Engineer: The target is a bacterial DUF86 domain-containing protein, with this sequence: MNERAKALLFDVLESARGIHGWCANRSFHDYEADRQFRRAVEREFEIMGEALNRLAAVDAATASRIPELPRIVGFRNRIIHGYDTLDDATVWGVIEGHLPSLLSQVERLMAQYPQDALGDTPPGPRRT

The starting minibinder is: MSEKEREFEFYARQYKILSKKLRIIVEGEGPDVKLTDEELEAFLETYSAFTSLFKALEASGKYPQELVDKTENLTFALGFYANQLKKLAQ

A model of the two together, with the target as the first chain:
């Protein structure tokens, strides 16, 4: 896995962990009621989906080891292109049903490489 | 209109009806509301139908992308409600 692929996977991890952290303390009702929260989640899916899409272009072999990639990229395209057909239950369905699997798949990939074996990327606020 | 498009429209209408009550149930803020046995059966049929429809549309490659996308979106939404109903049944 080249350095560009590692950087893209790190972007995916940060966005997925961001969404996961926000949703851990909130309910579907909170999501429905808070437009600012919805916009933040949508933006993180856009960032994550773009990173996955670029990964598929630069490292197809690594991308093929992420079974959730097509679902997340497809979902991101619908956020950008046709969100008027997108209801909150659809978004929360992806968050609950597909995001944990994506996160686990990417974490396993990152654990297989020296950067993750060193464990201590520079400490910083990226995790918050 | 194709048979897949008619199937989509039938079950999309079922989802629209069911989702009103499902949202109340999942929100948990109003009166204690539950699906009747008949409504639960309709939900499970609708979820199964969309899952099968999406697989058929995706495998075929012959249908408009909009129909494929709409079908997948509703399948995600039904998956969410299925998980919530399963949690509440415990």
């Amino acid at each position: 896995m080249n350095e560009r692929a590692k950087a893209l996977l790190f972007d995916v991890l940060e966005s997925a962990r961001g969404i996961h952290g926000w949703c851990a303390n909130r309910s579907f009702h909170d999501y429905e009621a808070d437009r600012q929260f919805r916009r933040a989640v949508e933006r993180e899916f856009e960032i994550m989906g773009e990173a996955l899409n670029r990964l598929a272009a630069v490292d197809a072999a690594t991308a093929s080891r992420i079974p959730e990639l097509p679902r997340i990229v497809g979902f991101r395209n619908r956020i950008i292109h046709g969100y008027d057909t997108l209801d909150d239950a659809t978004v929360w369905g992806v968050i609950e049903g597909h995001l944990p699997s994506l996160l686990s798949q990417v974490e396993r990939l990152m654990a297989q490489y020296p950067q993750d074996a060193l464990g201590d990327t520079p400490p910083g606020p990226r995790r918050t | 209109m194709s048979e897949k498009e008619r199937e989509f429209e039938f079950y999309a209408r079922q989802y629209k009806i069911l989702s009103k009550k499902l949202r109340i149930i999942v929100e948990g803020e109003g009166p204690d509301v539950k699906l009747t046995d008949e409504e639960l059966e309709a939900f499970l049929e609708t979820y199964s139908a969309f899952t099968s429809l999406f697989k058929a549309l995706e495998a075929s490659g012959k249908y408009p992308q909009e129909l494929v996308d709409k079908t997948e979106n509703l399948t995600f939404a039904l998956g969410f409600y299925a998980n919530q109903l399963k949690k509440l049944a415990q």

Analyst: All structures and binding outcomes here are computed predictions, not measurements.

Engineer: What's the binder mutation E27->N likely to do to binding?

Analyst: Likely enhance it greatly. In helix 1, E27 sits near the target's E32, another negative charge. Asparagine hydrogen-bonds to E32 and the target's H29 backbone, so it probably trades repulsion for attraction. This variant becomes the parent sequence.

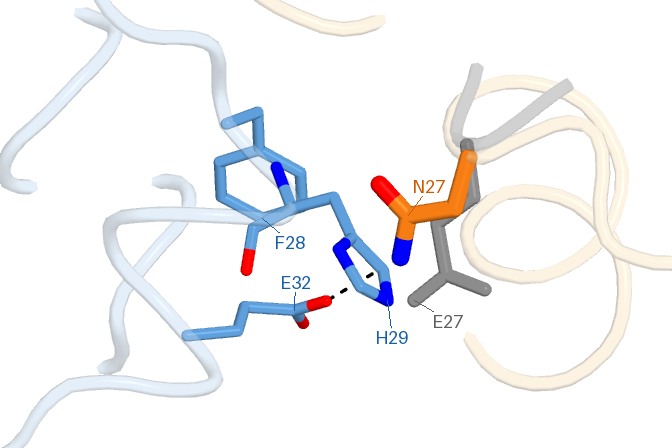
E27->N, with the old side chain gray, the new one orange, and target F28, H29 and E32 blue. Here and below, any dashes link polar atoms that lie close in one sampled model; only those that persist from model to model count as bonds in the text.

Engineer: Does Y15->L/F80->S render the binder less effective?

Analyst: Yes, far less effective in the prediction. In the parent sequence, Y15 hydrogen-bonds to target D87, while F80 in helix 3 nestles against target F28, A89, W92 and E96. The variant has no reliable placement. Stripping a ring from that largely nonpolar patch could be costly, but either mutation may be responsible.

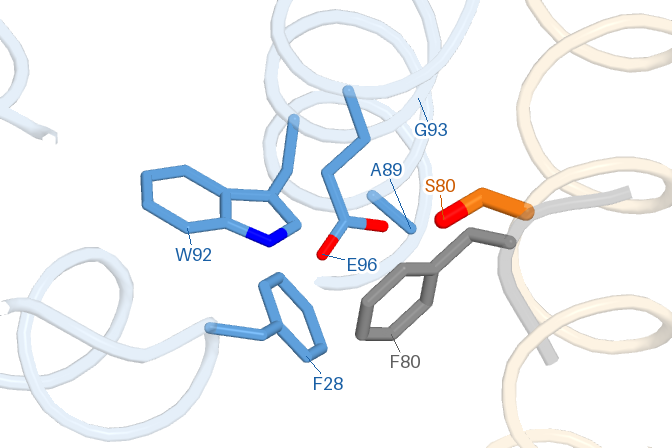
F80->S beside target F28, A89, W92 and E96.

Engineer: Does the R23->A/E58->P variant lose affinity?

Analyst: Yes, predicted affinity drops. Two salt bridges disappear: binder R23 to target E32, and binder E58 to target R71. Proline may also strain helix 2, though these effects can't be separated.

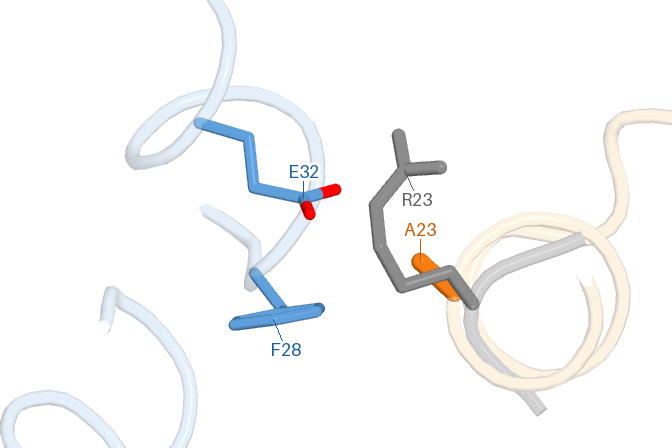
R23->A near target F28 and E32.

Engineer: What's D69->F/N83->M likely to do to binding?

Analyst: Likely diminish it sharply. In helix 3, D69 forms a salt bridge with target R78 and a hydrogen bond with target Y83, and N83 hydrogen-bonds to target E96. Phenylalanine rests on target G74 and R78, while methionine only grazes E96. That seems a poor exchange for the polar bonds.

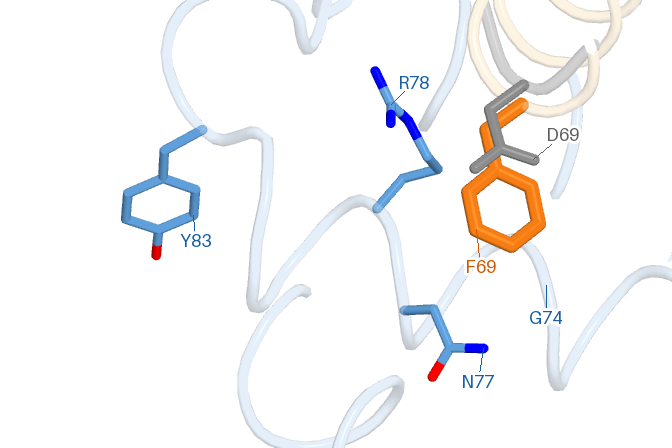
D69->F with target G74, R78 and Y83.

Engineer: Does Y81->I make the binder less effective?

Analyst: Yes, it's predicted to be much less effective. Binder Y81 in helix 3 lies against target A89, and with isoleucine no dependable complex emerges. A shorter, branched side chain probably can't replace the ring's broad surface.

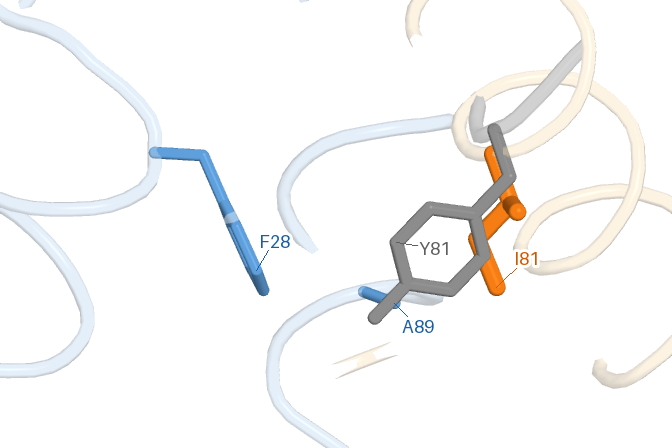
Y81->I beside target F28 and A89.

Engineer: Does the E58->Q/Y81->M variant lose affinity?

Analyst: Yes, a large loss is expected. The binding arrangement becomes uncertain without the charge that pairs with target R71 and the ring that meets target A89. That fits a preference for tyrosine at binder position 81, although E58->Q may contribute.

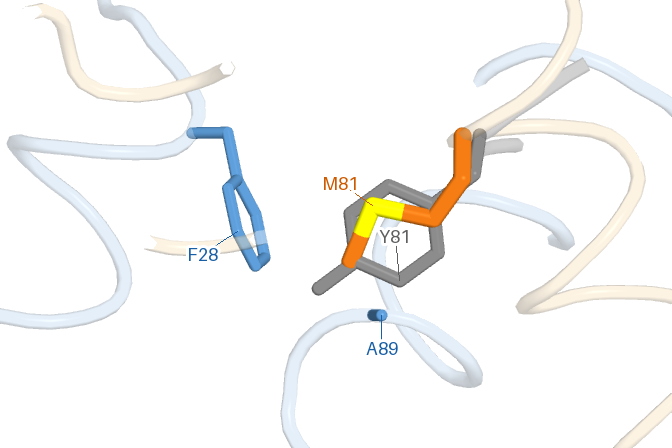
Y81->M near target F28 and A89.

Engineer: What's N27->Y/L74->V likely to do to binding?

Analyst: Likely enhance it. The binder shifts, and Y27 exchanges asparagine's contacts for packing against target F28, A89 and W92, plus hydrogen bonds to the target backbone at A89 and G93. Binder position 74 in helix 3 touches target T85 either way. The aromatic packing may help, but neither mutation is isolated. Both enter the parent sequence.

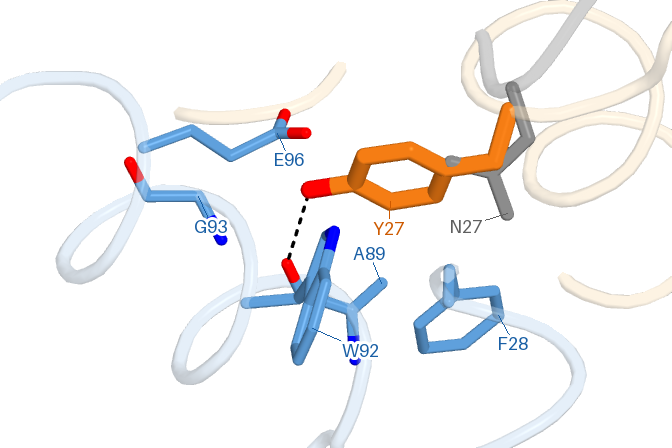
N27->Y with target F28, A89, W92 and G93, the old binder overlaid on the new pose.

Engineer: Does F76->D render the binder less effective?

Analyst: Yes, far less effective, as modelled. F76 in helix 3 contacts target F75, R78 and T90. Aspartate makes a salt bridge with R78, which here apparently can't repay the lost packing.

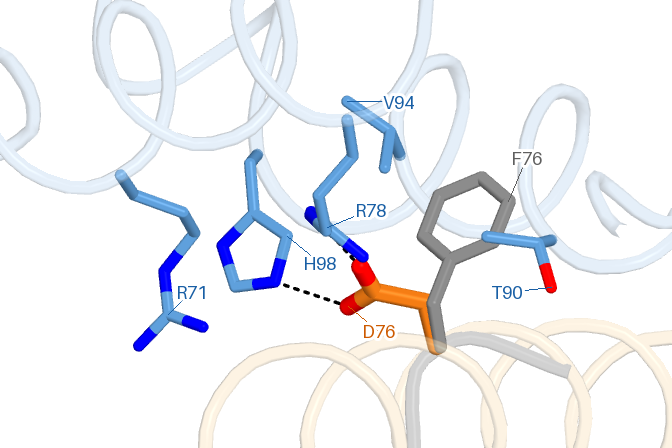
F76->D with target R78, T90 and V94, the old binder overlaid on the new pose.

Engineer: Does the K70->R/E72->R variant lose affinity?

Analyst: Yes, computed affinity falls steeply. In helix 3, K70 pairs with target D84 and leans on target Y83 and T85, while E72 pairs with target R78. The variant can't be placed with confidence. Reversing the charge beside R78 is a plausible cause, though K70->R could also matter.

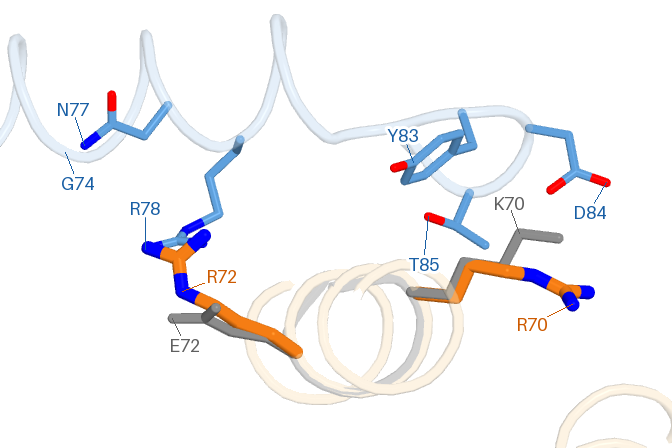
K70->R/E72->R overlaid on the earlier pose, near target R78, Y83, D84 and T85.

Engineer: What's E66->D likely to do to binding?

Analyst: Likely diminish it greatly. E66 in helix 3 reaches target Y83, whereas aspartate holds no lasting contact. Binder K70 also loses its salt bridge to target D84, and binder N73 its bond to the target's R78 backbone. With charge unchanged, side-chain length seems to matter.

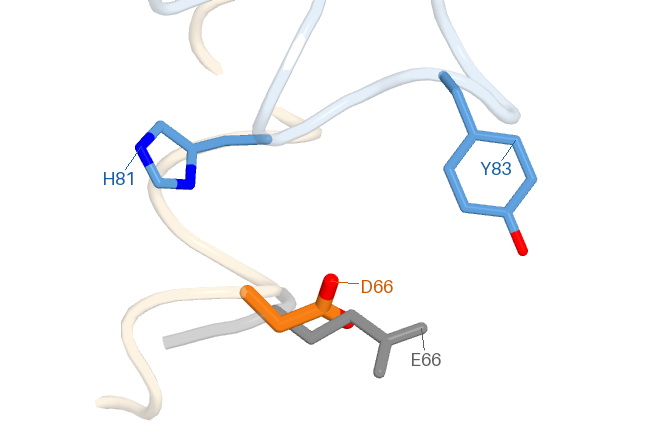
E66->D beside target H81 and Y83.

Engineer: Does R23->I/E66->L make the binder less effective?

Analyst: Yes, it's expected to be far less effective. In the parent sequence, R23 touches target F28 and pairs with target E32 and D87, while E66 meets target Y83. No convincing complex is predicted for the variant. Isoleucine can't form those salt bridges, which may explain part of the loss.

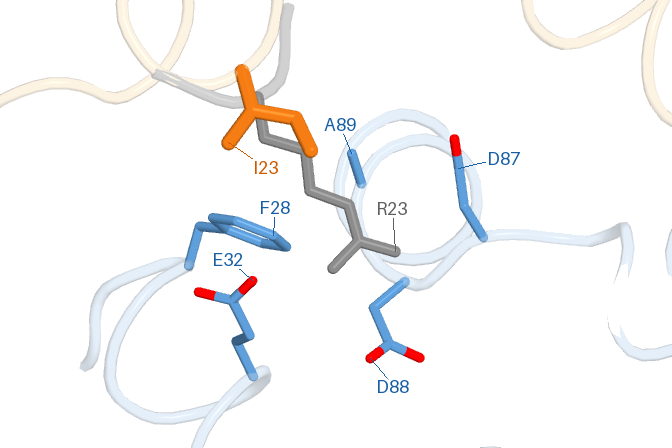
R23->I near target F28, E32 and D87.

Engineer: Does the F50->I/F76->D variant lose affinity?

Analyst: No, it gains predicted affinity and becomes the parent sequence. The binder shifts, and D76, in place of phenylalanine's packing, both pairs with target R78 and fits against target T90 and V94. Binder F54 and E58 gain contacts with target R71.

F76->D alone fares poorly in the same parent sequence, so F50->I makes the difference in this pairing. Neither side chain at that helix 2 position steadily touches the target, so the effect is presumably indirect, perhaps through the binder's internal packing.

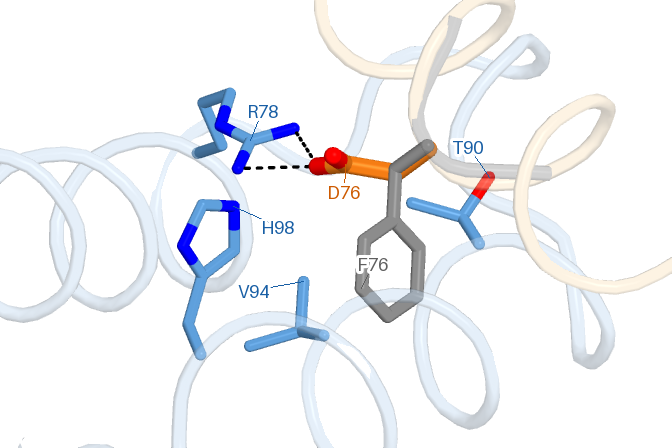
F76->D with target R78, T90, V94 and H98, the old binder overlaid on the new pose.

Engineer: What's N73->L/D76->A likely to do to binding?

Analyst: Likely weaken it severely. N73 in helix 3 hydrogen-bonds to target R78 and T85, and binder D76 pairs with that same arginine. Neither new side chain can make those bonds, which may be why the variant finds no well-defined position.

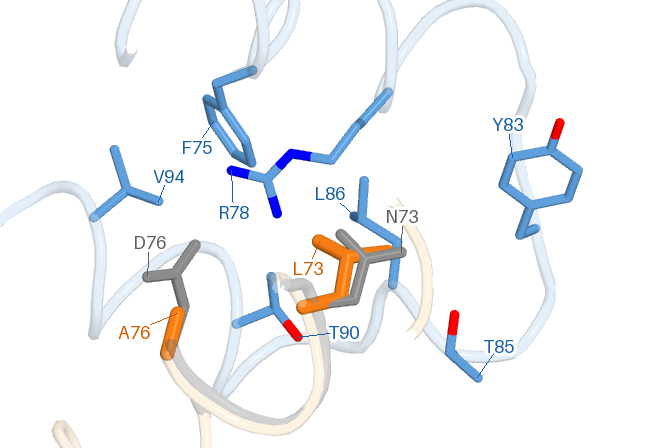
N73->L/D76->A overlaid on the earlier pose, near target R78, T85, T90 and V94.

Engineer: Does E66->M/D69->V render the binder less effective?

Analyst: Yes, much less effective by prediction. Both original residues lie against target Y83. In the shifted complex neither replacement does: methionine just brushes target H81, and valine meets target R78 and H81. Binder F54 and E58 also let go of target R71, so the cost may be spread across the interface.

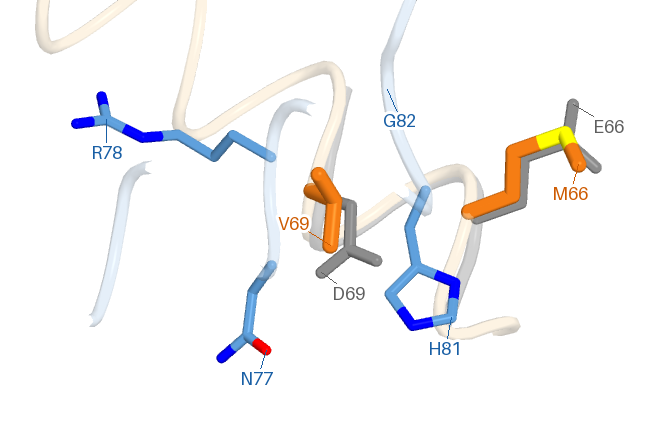
E66->M/D69->V with target R78 and H81, the old binder overlaid on the new pose.

Engineer: Does the D76->S/F80->W variant lose affinity?

Analyst: Yes, modelled affinity falls a long way, and the binder's placement is unresolved. Serine gives up the salt bridge to target R78, and tryptophan may be too bulky for phenylalanine's place among target F28, A89 and W92. Either could be responsible.

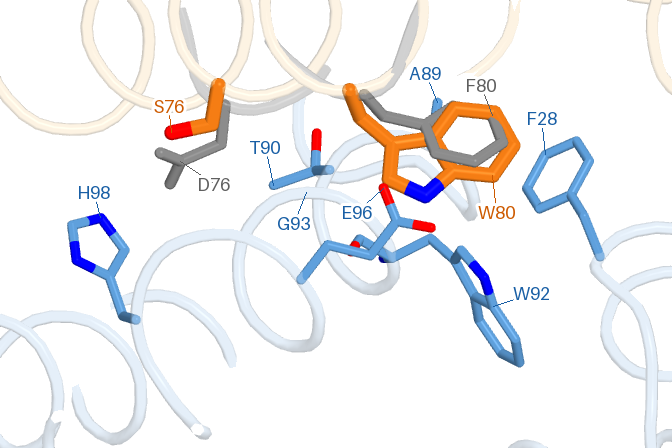
D76->S/F80->W overlaid on the earlier pose, near target F28, A89, T90 and W92.

Engineer: What's R23->N likely to do to binding?

Analyst: Likely diminish it greatly. Binder R23 forms a salt bridge with target E32, and the shorter, neutral asparagine yields no trustworthy complex. Charge and reach probably both count, although the milder loss with R23->A/E58->P suggests the cost depends on context.

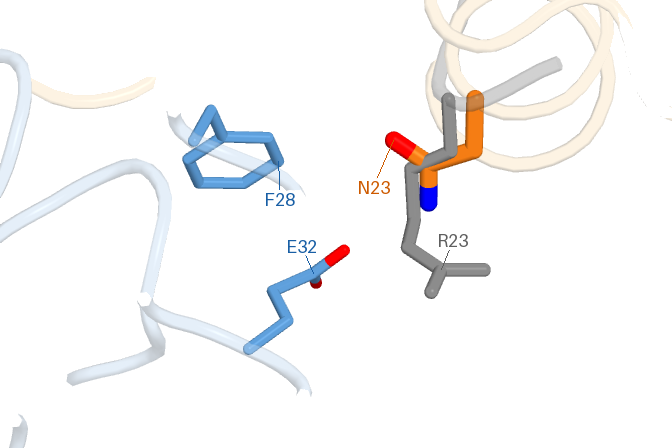
R23->N overlaid on the earlier pose, beside target F28 and E32.

Engineer: Does the Y15->N/N83->D variant lose affinity?

Analyst: Yes, a heavy loss is predicted. Binder Y15 and N83 hydrogen-bond to target D87 and E96 respectively, and neither replacement keeps a stable contact. Asparagine may be too short to reach from helix 1, and aspartate may be repelled by E96.

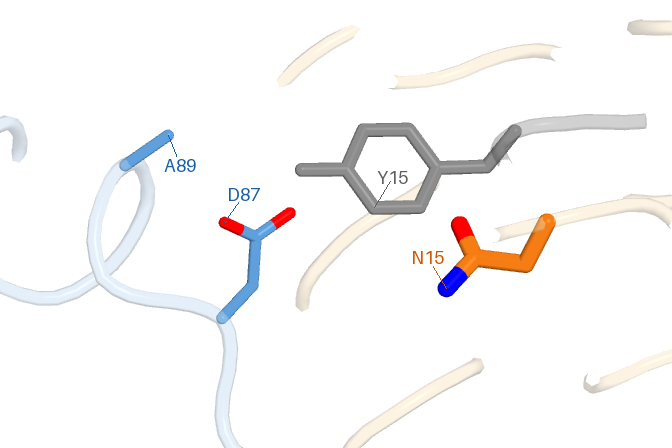
Y15->N near target D87 and A89.

Engineer: Which design comes out best overall?

Analyst: The one carrying E27->Y/F50->I/L74->V/F76->D relative to the start. It's predicted to bind far better than the starting design, with a confidently modelled interface. Its sequence is: MSEKEREFEFYARQYKILSKKLRIIVYGEGPDVKLTDEELEAFLETYSAITSLFKALEASGKYPQELVDKTENVTDALGFYANQLKKLAQ

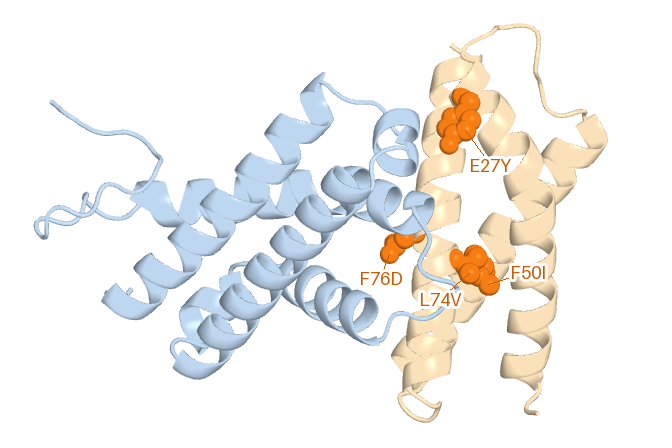
The whole final complex, with the target pale blue, the binder pale orange, and side chains that differ from the start as orange spheres.

Engineer: What does this target want from a binder?

Analyst: Along binder helix 3, the predictions favor polar partners around target R78: acidic E72, hydrogen-bonding N73, and acidic D76, the last only alongside I50. Binder E66, D69 and K70 cover target Y83, with glutamate's length preferred at 66. The binder's aromatic F80 suits the target patch of F28, A89 and W92, and its neighbor Y81 adds a ring against A89.

In helix 1, they favor a long, positive R23 and an uncharged residue at 27 opposite target E32. In the best design, Y27 hydrogen-bonds to E32 and rests against target F28 and H29. Binder Y15 and N83 supply hydrogen bonds to target D87 and E96, while F54 and E58 in helix 2 engage target R71.

The predictions argue against an acid at binder position 27, shortening 23 or 66, and removing the ring at 81. Paired mutations also suggest, less firmly, avoiding a positive charge at 72, nonpolar residues at 69 or 73, and a much smaller or larger side chain at 80.